# Fitting a nanobody to acylphosphatase

This site on acylphosphatase mixes aromatic side chains, which favor being covered by nonpolar groups, with charged ones, which need water or a polar partner. A binder has to cover the first kind without stranding the second. Here the binder is a nanobody (VHH), with three variable loops, CDR1 to CDR3, on a supporting framework.

Target sequence: MSDEARITAWVRGRVQGVGFRWFTRENALEIGGLTGFALNLDDGRVQVVAEGPRENCHRLLDWLRSGDTPGRVDGVTEIWDTPRGGYEGFQVR

Starting nanobody: QWQLVESGGGLVQAGGSLRLSCTASGFTFSTALLGWYRQTAGNEREWVAAIAPDGSTEYADSVKGRFTISRDNAKNTVYLQMNSLKPEDTAVYYCAALEPPSPDSPLGKLYWGQGTPVTVSS

Modelled complex:
Amino acid sequence: MSDEARITAWVRGRVQGVGFRWFTRENALEIGGLTGFALNLDDGRVQVVAEGPRENCHRLLDWLRSGDTPGRVDGVTEIWDTPRGGYEGFQVR
Amino acid sequence: QWQLVESGGGLVQAGGSLRLSCTASGFTFSTALLGWYRQTAGNEREWVAAIAPDGSTEYADSVKGRFTISRDNAKNTVYLQMNSLKPEDTAVYYCAALEPPSPDSPLGKLYWGQGTPVTVSS
């Protein structure tokens, strides 16, 4: 419980129209313990919000930065915060 | 070592149908996220469809209502049924599978087939 965290990550690159949000959801579900969403932004980025155990949030962030993703990730900017709650599972938005 | 082999491509007239198959080996098929992509010369690969382990599906807007992805875990095969084909569907079609992150593979791995060409003539 005290190791719960929230990340908000903004992913730049060729990340829309390539299945990226679906792969993000599937990885979050496989890592486990994560709730949140992946959202296409109007400027071409994908926003990923994840809440859960801090180690699991790090594992998702590592995949976003360095994993074998669909498309091409050119960079990730993230912030860490305390969990806000209220998410049902991990959604593609 | 994961391997993906596509088949079923060919030449078809506009309005026609094709069914692509992709047979997988070397991994646990039932837990993989599977997808189809396509690529024309000089362009980056375009996502077409995906099917999750829980059976849920998603499609690119350009193919919704015309294409159906499905999986047969007993045969380690994912299918793409392509109906109402248009000349703009002409591409090399690739099967993809995602090995999710795990303790033994912390970054996961995305695997690609070698592709099967589809030509849709007007």
């Amino acid at each position: 419980m005290s190791d719960e965290a929230r990340i908000t990550a903004w992913v730049r690159g060729r990340v829309q129209g390539v299945g990226f949000r679906w792969f993000t959801r599937e990885n979050a579900l496989e890592i486990g313990g994560l709730t949140g969403f992946a959202l296409n932004l109007d400027d071409g980025r994908v926003q990923v919000v994840a809440e859960g155990p801090r180690e699991n949030c790090h594992r998702l962030l590592d995949w976003l930065r360095s994993g074998d993703t669909p498309g091409r990730v050119d960079g990730v900017t993230e912030i860490w915060d305390t969990p806000r709650g209220g998410y049902e599972g991990f959604q593609v938005r | 070592q994961w391997q993906l082999v596509e088949s079923g491509g060919g030449l078809v007239q506009a309005g026609g149908s094709l069914r692509l198959s992709c047979t997988a080996s070397g991994f646990t098929f039932s837990t993989a996220l599977l997808g189809w992509y396509r690529q024309t010369a000089g362009n980056e690969r375009e996502w077409v469809a995906a099917i999750a382990p829980d059976g849920s599906t998603e499609y690119a807007d350009s193919v919704k209502g015309r294409f159906t992805i499905s999986r047969d875990n007993a045969k380690n095969t994912v299918y793409l049924q392509m109906n109402s084909l248009k000349p703009e569907d002409t591409a090399v079609y690739y099967c993809a599978a995602l090995e999710p992150p795990s303790p033994d593979s912390p970054l996961g791995k995305l695997y690609w087939g070698q592709g099967t060409p589809v030509t849709v003539s007007s």

Numbering runs sequentially along each chain and follows no antibody scheme. All structures and outcomes are computed rather than measured, with a model scoring each interface. Each round changes binder residues in the baseline, the best design so far.

## Round 1: Ser56→Lys + Ser102→Asp + Gly108→Ala

Problem: Ser56 in CDR2 grazes target Trp22 and Arg25. In CDR3, Ser102 has no steady contact and Gly108 brushes target Asp68. What do two charges and a methyl group do?

Solution: The design ranks lower, and the baseline stays. The model cannot place this binder confidently, so contacts cannot show which change is responsible.

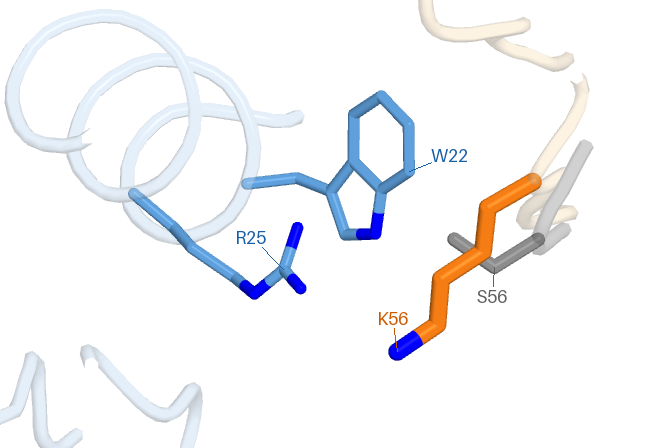
Ser56→Lys with target Trp22 and Arg25, showing the old side chain in gray, the new one in orange and target residues in blue. These views use one predicted model apiece and draw its polar contacts as dashes; some don't hold up in repeat predictions, and the text doesn't count them.

## Round 2: Glu58→Val

Problem: Glu58 in CDR2 lies against target Trp22. How does a short, nonpolar valine compare?

Solution: Predicted binding is far weaker, and the change is dropped. No reliable pose emerges. Possibly glutamate's flexible stem fits along the ring in a way that valine, branched close to the backbone, cannot.

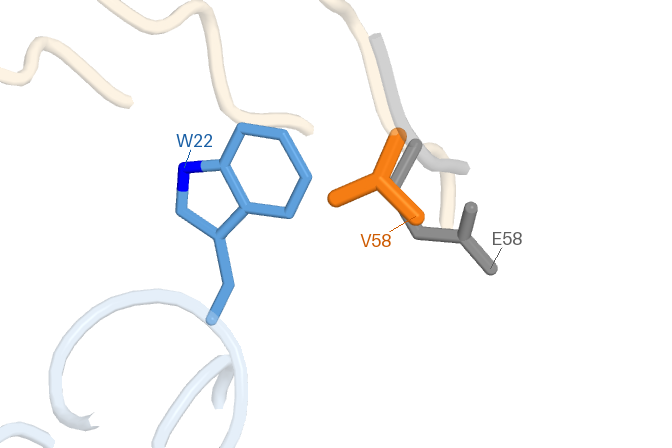
Glu58→Val with target Trp22.

## Round 3: Leu98→Met

Problem: Leu98 in CDR3 rests on target Phe23. What happens with the longer, unbranched methionine?

Solution: Predicted affinity rises, and Met98 enters the baseline. It keeps Phe23 and also reaches target Trp63. Binder Leu107 gains contact with target Gly67 and a backbone hydrogen bond to target Asp68, while binder Leu110 leaves Phe23. Methionine's reach may help in these particular surroundings.

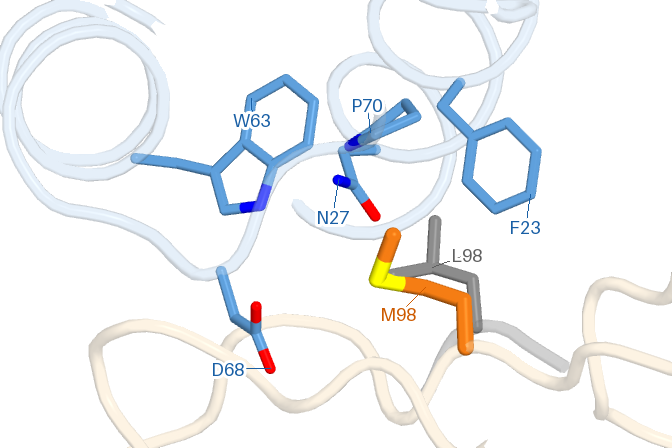
Leu98→Met with target Phe23, Asn27, Trp63, Asp68 and Pro70.

## Round 4: Thr31→Arg + Leu33→Ala + Gly108→Ala

Problem: In CDR1, Thr31 has no steady partner, while Leu33 meets target Trp22, Phe23 and Glu26. Gly108 skims target Asp68. What comes of adding a positive charge and redistributing bulk?

Solution: The design is far superior by the score, and all three changes carry forward. Arg31 forms a salt bridge with target Glu30, Ala33 keeps leucine's partners, and Ala108 meets target Trp63. Binder Trp47 loses its backbone hydrogen bond to target Gly17. Charge pairing and less crowding are plausible reasons for the gain, but no single change can take the credit.

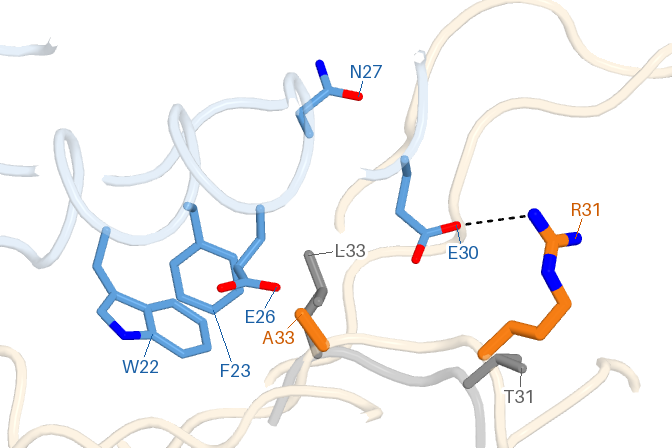
Leu33→Ala + Thr31→Arg with target Trp22, Phe23, Glu26, Asn27 and Glu30.

## Round 5: Ala33→Ile + Met98→Leu + Pro106→Lys

Problem: Ala33 sits against target Trp22, Phe23 and Glu26, and Met98 against target Phe23, Glu26, Asn27 and Trp63. Pro106 in CDR3 grazes target Arg59. How do two branched side chains and a lysine fare?

Solution: Predicted affinity falls sharply, so the baseline holds. Ile33 has the same partners, Leu98 loses Glu26, and Lys106 still only grazes Arg59. Isoleucine may crowd a tight spot, though this round does not isolate it.

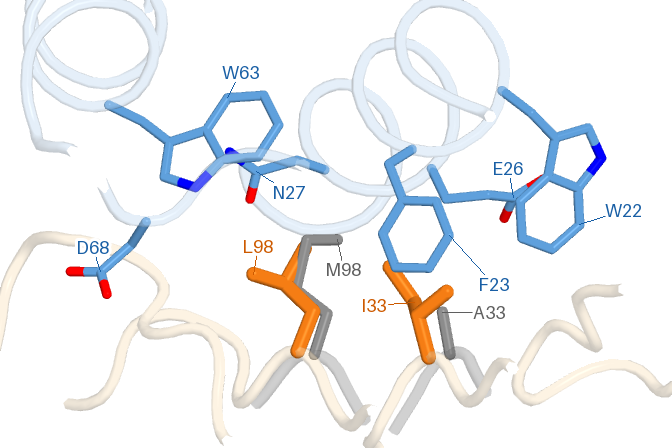
Met98→Leu + Ala33→Ile with target Trp22, Phe23, Glu26, Asn27 and Trp63.

## Round 6: Met98→Leu

Problem: Met98 touches target Phe23, Glu26, Asn27 and Trp63. What does restoring leucine do on its own?

Solution: The design ranks higher and becomes the baseline. Leu98 now reaches both aromatic rings, binder Ala50 gains Phe23, and binder Leu107 gains target Arg59. The preference of round 3 has reversed, perhaps because the changes of round 4 let leucine sit closer. The loss in round 5 therefore probably involves Ile33 or Lys106.

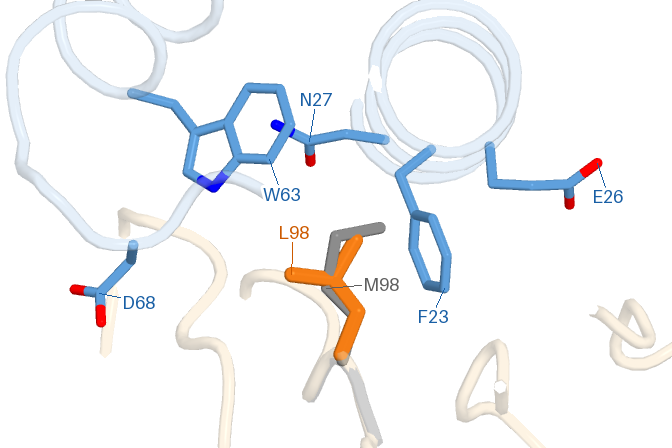
Met98→Leu with target Phe23, Glu26, Asn27 and Trp63.

## Round 7: Glu58→Lys

Problem: Glu58 still leans on target Trp22. What follows from reversing its charge?

Solution: Predicted binding is about the same, and Glu58 stays. Lysine lies against the same ring. Together with the valine result, this suggests that a long, flexible stem matters more here than the sign of the charge.

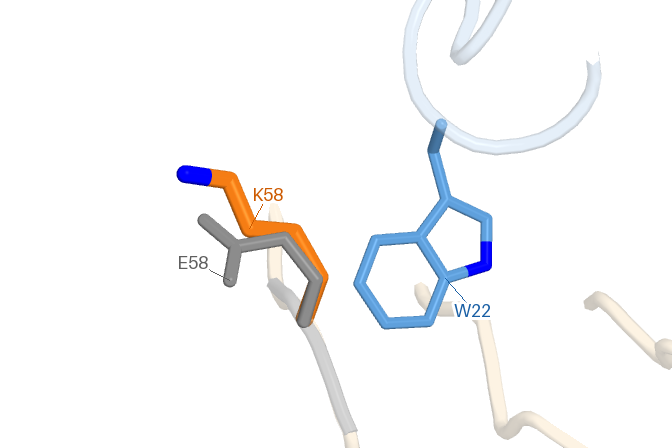
Glu58→Lys with target Trp22.

## Round 8: Pro100→Leu

Problem: Pro100 in CDR3 contacts target Glu30. How does a larger, less rigid leucine compare?

Solution: The design ranks about level, so proline remains. Leu100 touches target Glu26 and Asn27 as well as Glu30, while binder Leu110 loses target Pro70. Nonpolar contact with polar residues may offer little benefit.

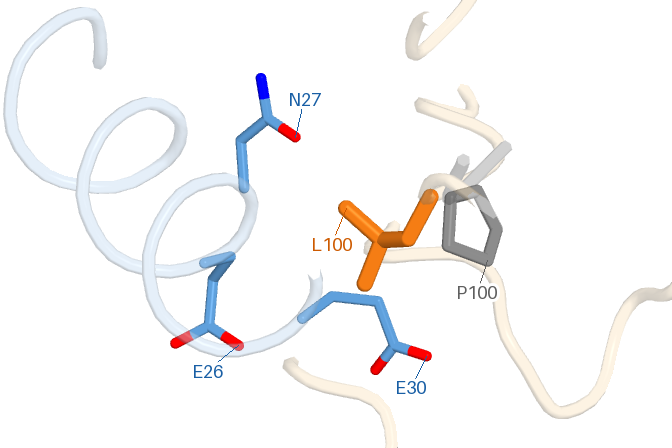
Pro100→Leu with target Glu26, Asn27 and Glu30.

## Round 9: Ser56→Ile

Problem: Ser56 makes only glancing contact with target Trp22. What does a hydrophobic side chain do here?

Solution: The design is inferior by the score and is set aside. Ile56 still hardly reaches the ring, and the contacts that binder Leu107 and Ala108 gain with target Trp63 do not explain the loss. A small polar residue may suit this edge better.

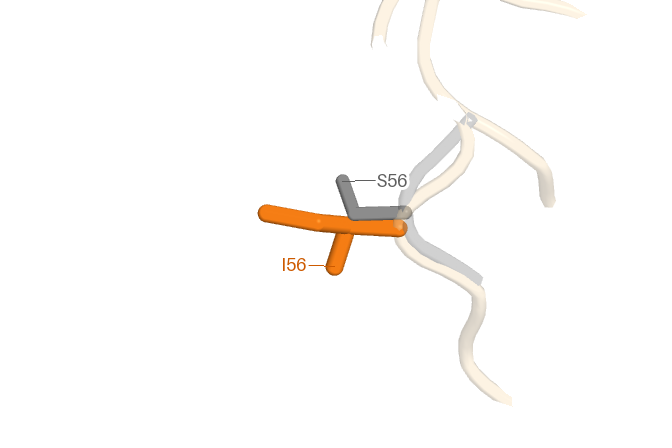
Ser56→Ile, with no target residue near enough to draw.

## Round 10: Leu34→Asp

Problem: Leu34 in CDR1 only brushes target Phe23. What is the effect of an acid at this position?

Solution: Predicted affinity falls, and Leu34 is retained. Asp34 is equally marginal to the interface, but binder Ala50 loses Phe23 and binder Leu107 loses target Arg59. This position usually faces a nanobody's core, where a charge could disturb the support for the loops.

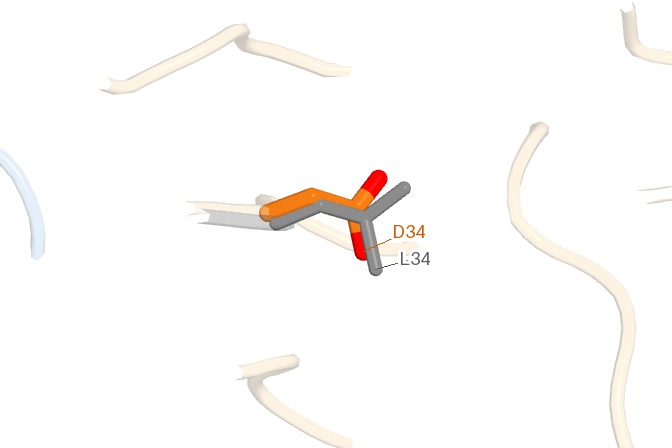
Leu34→Asp, with no target residue near enough to draw.

## Round 11: Arg31→Ile + Ala33→Leu + Glu99→Asp

Problem: Arg31 pairs with target Glu30, Ala33 meets target Trp22, Phe23 and Glu26, and Glu99 in CDR3 has no steady contact. How does a more hydrophobic CDR1 fare alongside a shorter acid?

Solution: Predicted binding is much weaker, and nothing carries forward. Ile31 cannot form the salt bridge, Leu33 adds bulk without new partners, and Asp99 stays unengaged. The CDR1 changes largely undo those of round 4, making them the likelier causes, though their shares are unknown.

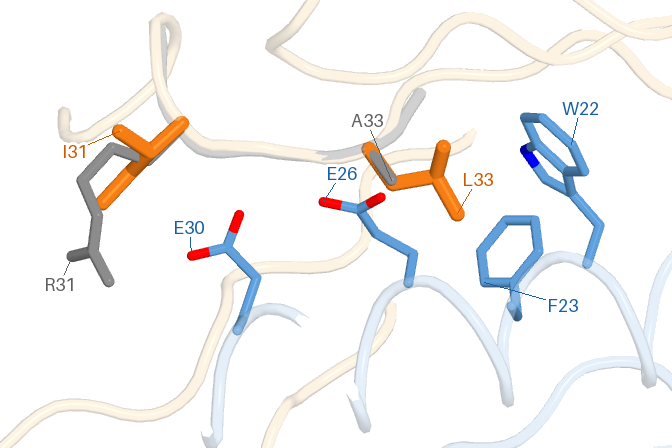
Ala33→Leu + Arg31→Ile with target Trp22, Phe23, Glu26 and Glu30.

## Round 12: Arg31→Tyr + Pro100→Thr + Ala108→Tyr

Problem: Arg31 and Pro100 both engage target Glu30, while Ala108 now lightly touches target Asn27, Trp63 and Asp68. What do two tyrosines and a threonine bring?

Solution: The design ranks far lower and is discarded. Without a dependable pose, any reason is tentative. Tyr31 lacks the charge to pair with Glu30, and Tyr108 may be too large for its space.

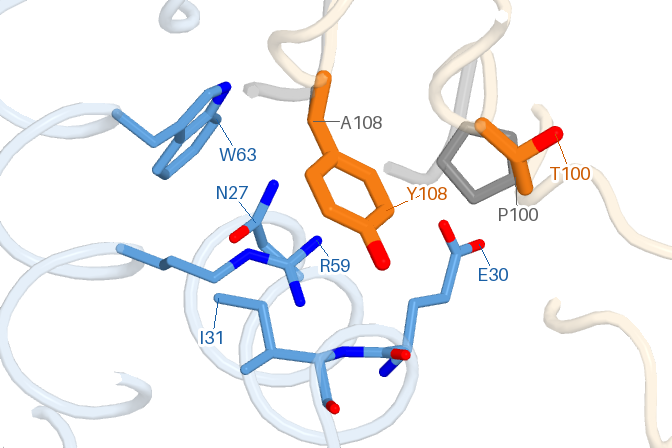
Ala108→Tyr + Pro100→Thr with target Asn27, Glu30, Ile31, Arg59 and Trp63.

## Round 13: Lys109→Arg

Problem: Lys109 in CDR3 lies against target Asp68. Does the kind of positive group matter?

Solution: Predicted affinity is essentially unchanged, and lysine stays. Arg109 adds a salt bridge to Asp68, while binder Leu107 trades target Arg59 for Trp63. The bridge may only repay the cost of taking water away from its charges.

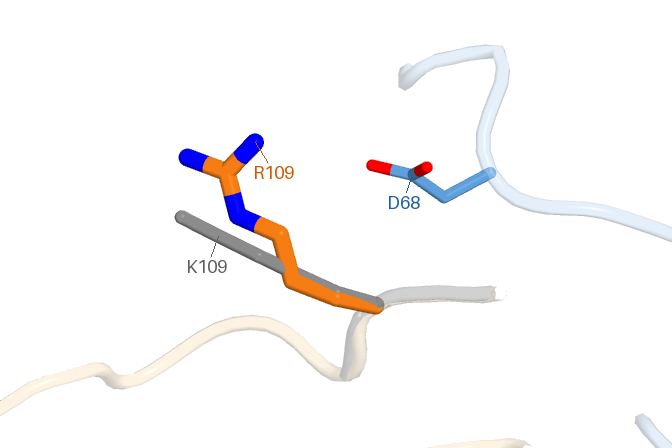
Lys109→Arg with target Asp68.

## Round 14: Pro106→Lys

Problem: Pro106 just reaches target Arg59. What does lysine do here alone?

Solution: The design is about equal by the score, so the baseline stands. Lys106 and binder Ser102 each gain a backbone hydrogen bond to Arg59, perhaps offset by a looser loop or by neighboring positive charges. With round 6, this leaves Ile33 as the main suspect in round 5.

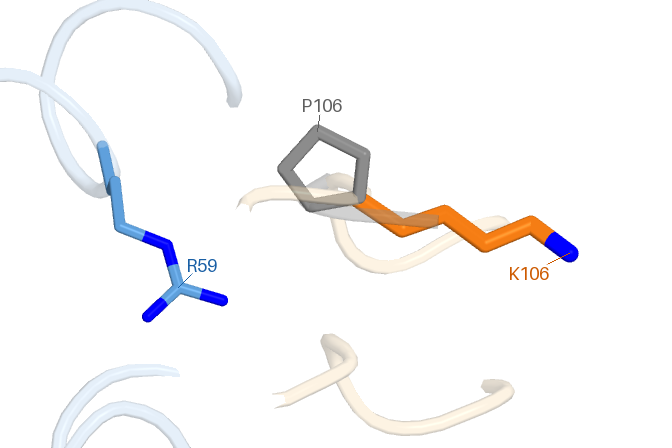
Pro106→Lys with target Arg59.

## Round 15: Leu110→Phe

Problem: Leu110 in CDR3 covers the target loop at Asp68, Thr69 and Pro70. How does an aromatic ring compare?

Solution: Predicted binding holds about steady, and leucine is kept. Phe110 retains those partners, reaches target Phe23 and makes a backbone hydrogen bond to Asp68. The contacts do not explain why these additions bring no clear gain.

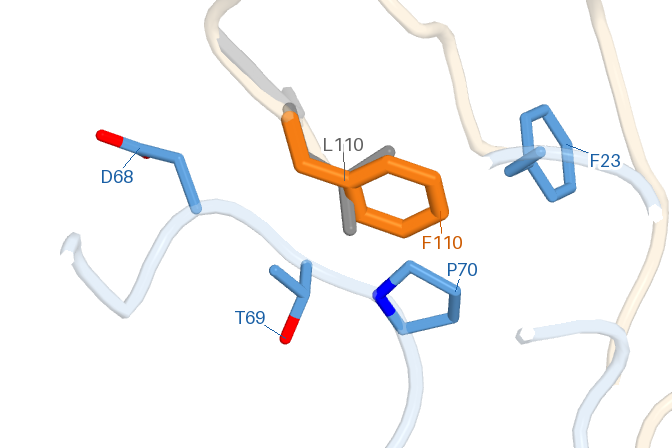
Leu110→Phe with target Phe23, Asp68, Thr69 and Pro70.

## Round 16: Ile51→Pro

Problem: Ile51 in CDR2 has only a faint contact with target Trp22. What happens when proline replaces it?

Solution: Predicted affinity falls steeply, and Ile51 remains. Pro51 has no steady target contact, and binder Ala50 and Leu107 lose target Phe23 and Arg59, respectively. Proline restricts the backbone and lacks an amide hydrogen, so it probably distorts the strand that positions its neighbors.

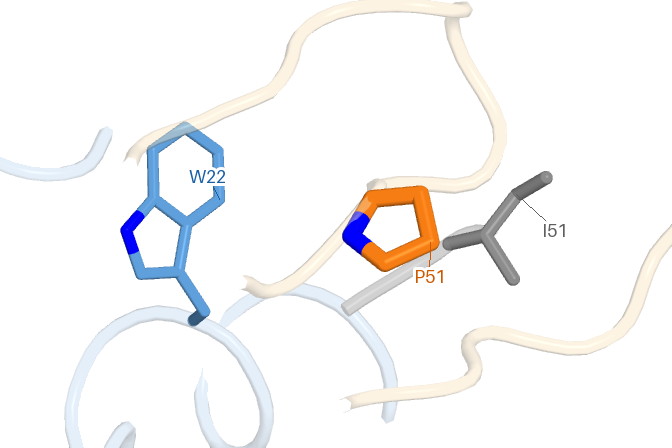
Ile51→Pro with target Trp22.

## Round 17: Ala52→His

Problem: Ala52 in CDR2 sets its methyl group against target Trp22. What does a larger, polar ring do?

Solution: The design is far inferior by the score, so alanine stays. His52 hydrogen-bonds to target Glu26 but gives up Trp22, and binder Ala50 loses target Phe23. The new bond apparently cannot make up for a poorer fit against the aromatic pair.

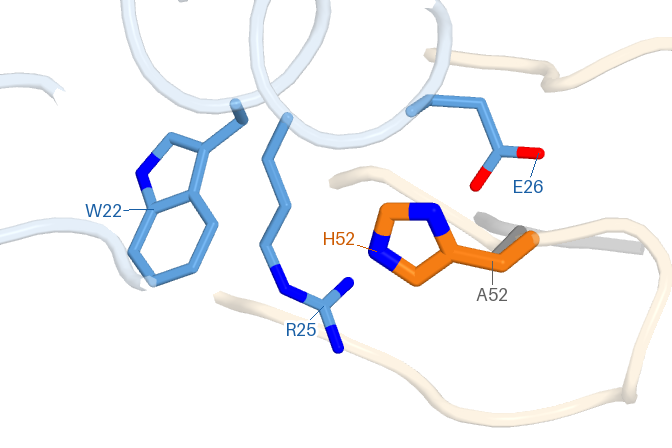
Ala52→His with target Trp22, Arg25 and Glu26.

## Round 18: Ala32→Leu + Leu34→Ile + Leu110→Trp

Problem: Ala32 in CDR1 has no steady partner, Leu34 skims target Phe23, and Leu110 rests on target Asp68, Thr69 and Pro70. How do three hydrophobic replacements fare together?

Solution: Predicted binding is stronger, and all three join the baseline. Leu32 and Ile34 gain no contacts. Trp110 keeps the loop and adds Phe23 and a backbone hydrogen bond to Asp68. Phenylalanine makes those same contacts without benefit, so the gain may come from tryptophan's broader ring, from better support within CDR1, or from both.

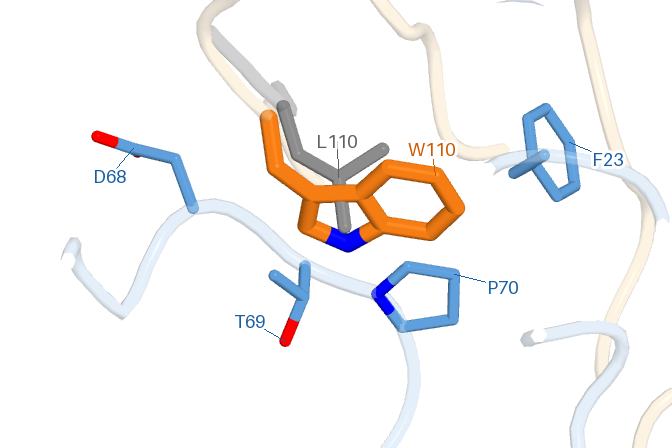
Leu110→Trp with target Phe23, Asp68, Thr69 and Pro70.

## The best design

The design from round 18 ranks far higher than the start, and its interface is confidently predicted. It carries Thr31→Arg + Ala32→Leu + Leu33→Ala + Leu34→Ile + Gly108→Ala + Leu110→Trp, with position 98 back at leucine.

Final nanobody: QWQLVESGGGLVQAGGSLRLSCTASGFTFSRLAIGWYRQTAGNEREWVAAIAPDGSTEYADSVKGRFTISRDNAKNTVYLQMNSLKPEDTAVYYCAALEPPSPDSPLAKWYWGQGTPVTVSS

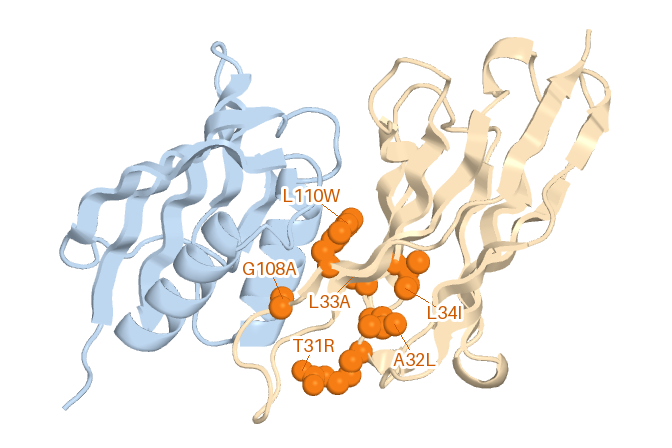
The whole final complex, with the target pale blue, the binder pale orange and side chains that differ from the start as orange spheres.

## What this target wants from a binder

The predictions favor a close fit around target Trp22, Phe23 and Trp63. The binder supplies it with small side chains at Ala33, Ala50, Ala52 and Ala108, a long, flexible one at 58, and a medium nonpolar one at 98, where the choice between leucine and methionine depends on the neighbors.

Around that center, the favored design pairs binder Arg31 with target Glu30 and lays binder Trp110 across target Phe23 and the loop from Asp68 to Pro70, although neither is tested alone. Lysine and arginine serve about equally at binder position 109. Framework residues Tyr37, Glu44, Arg45 and Trp47, never varied, together contact target Arg14, Val18, Gly19 and Arg72.

In the binder, the predictions disfavor histidine at 52, proline at 51, aspartate at 34, isoleucine at 56 and valine at 58. Combined changes also argue against bulk at 33 and possibly 108, and against losing the positive charge at 31. Extra contacts alone often leave predicted affinity unchanged, so preserving the fit against the target's aromatic rings comes first.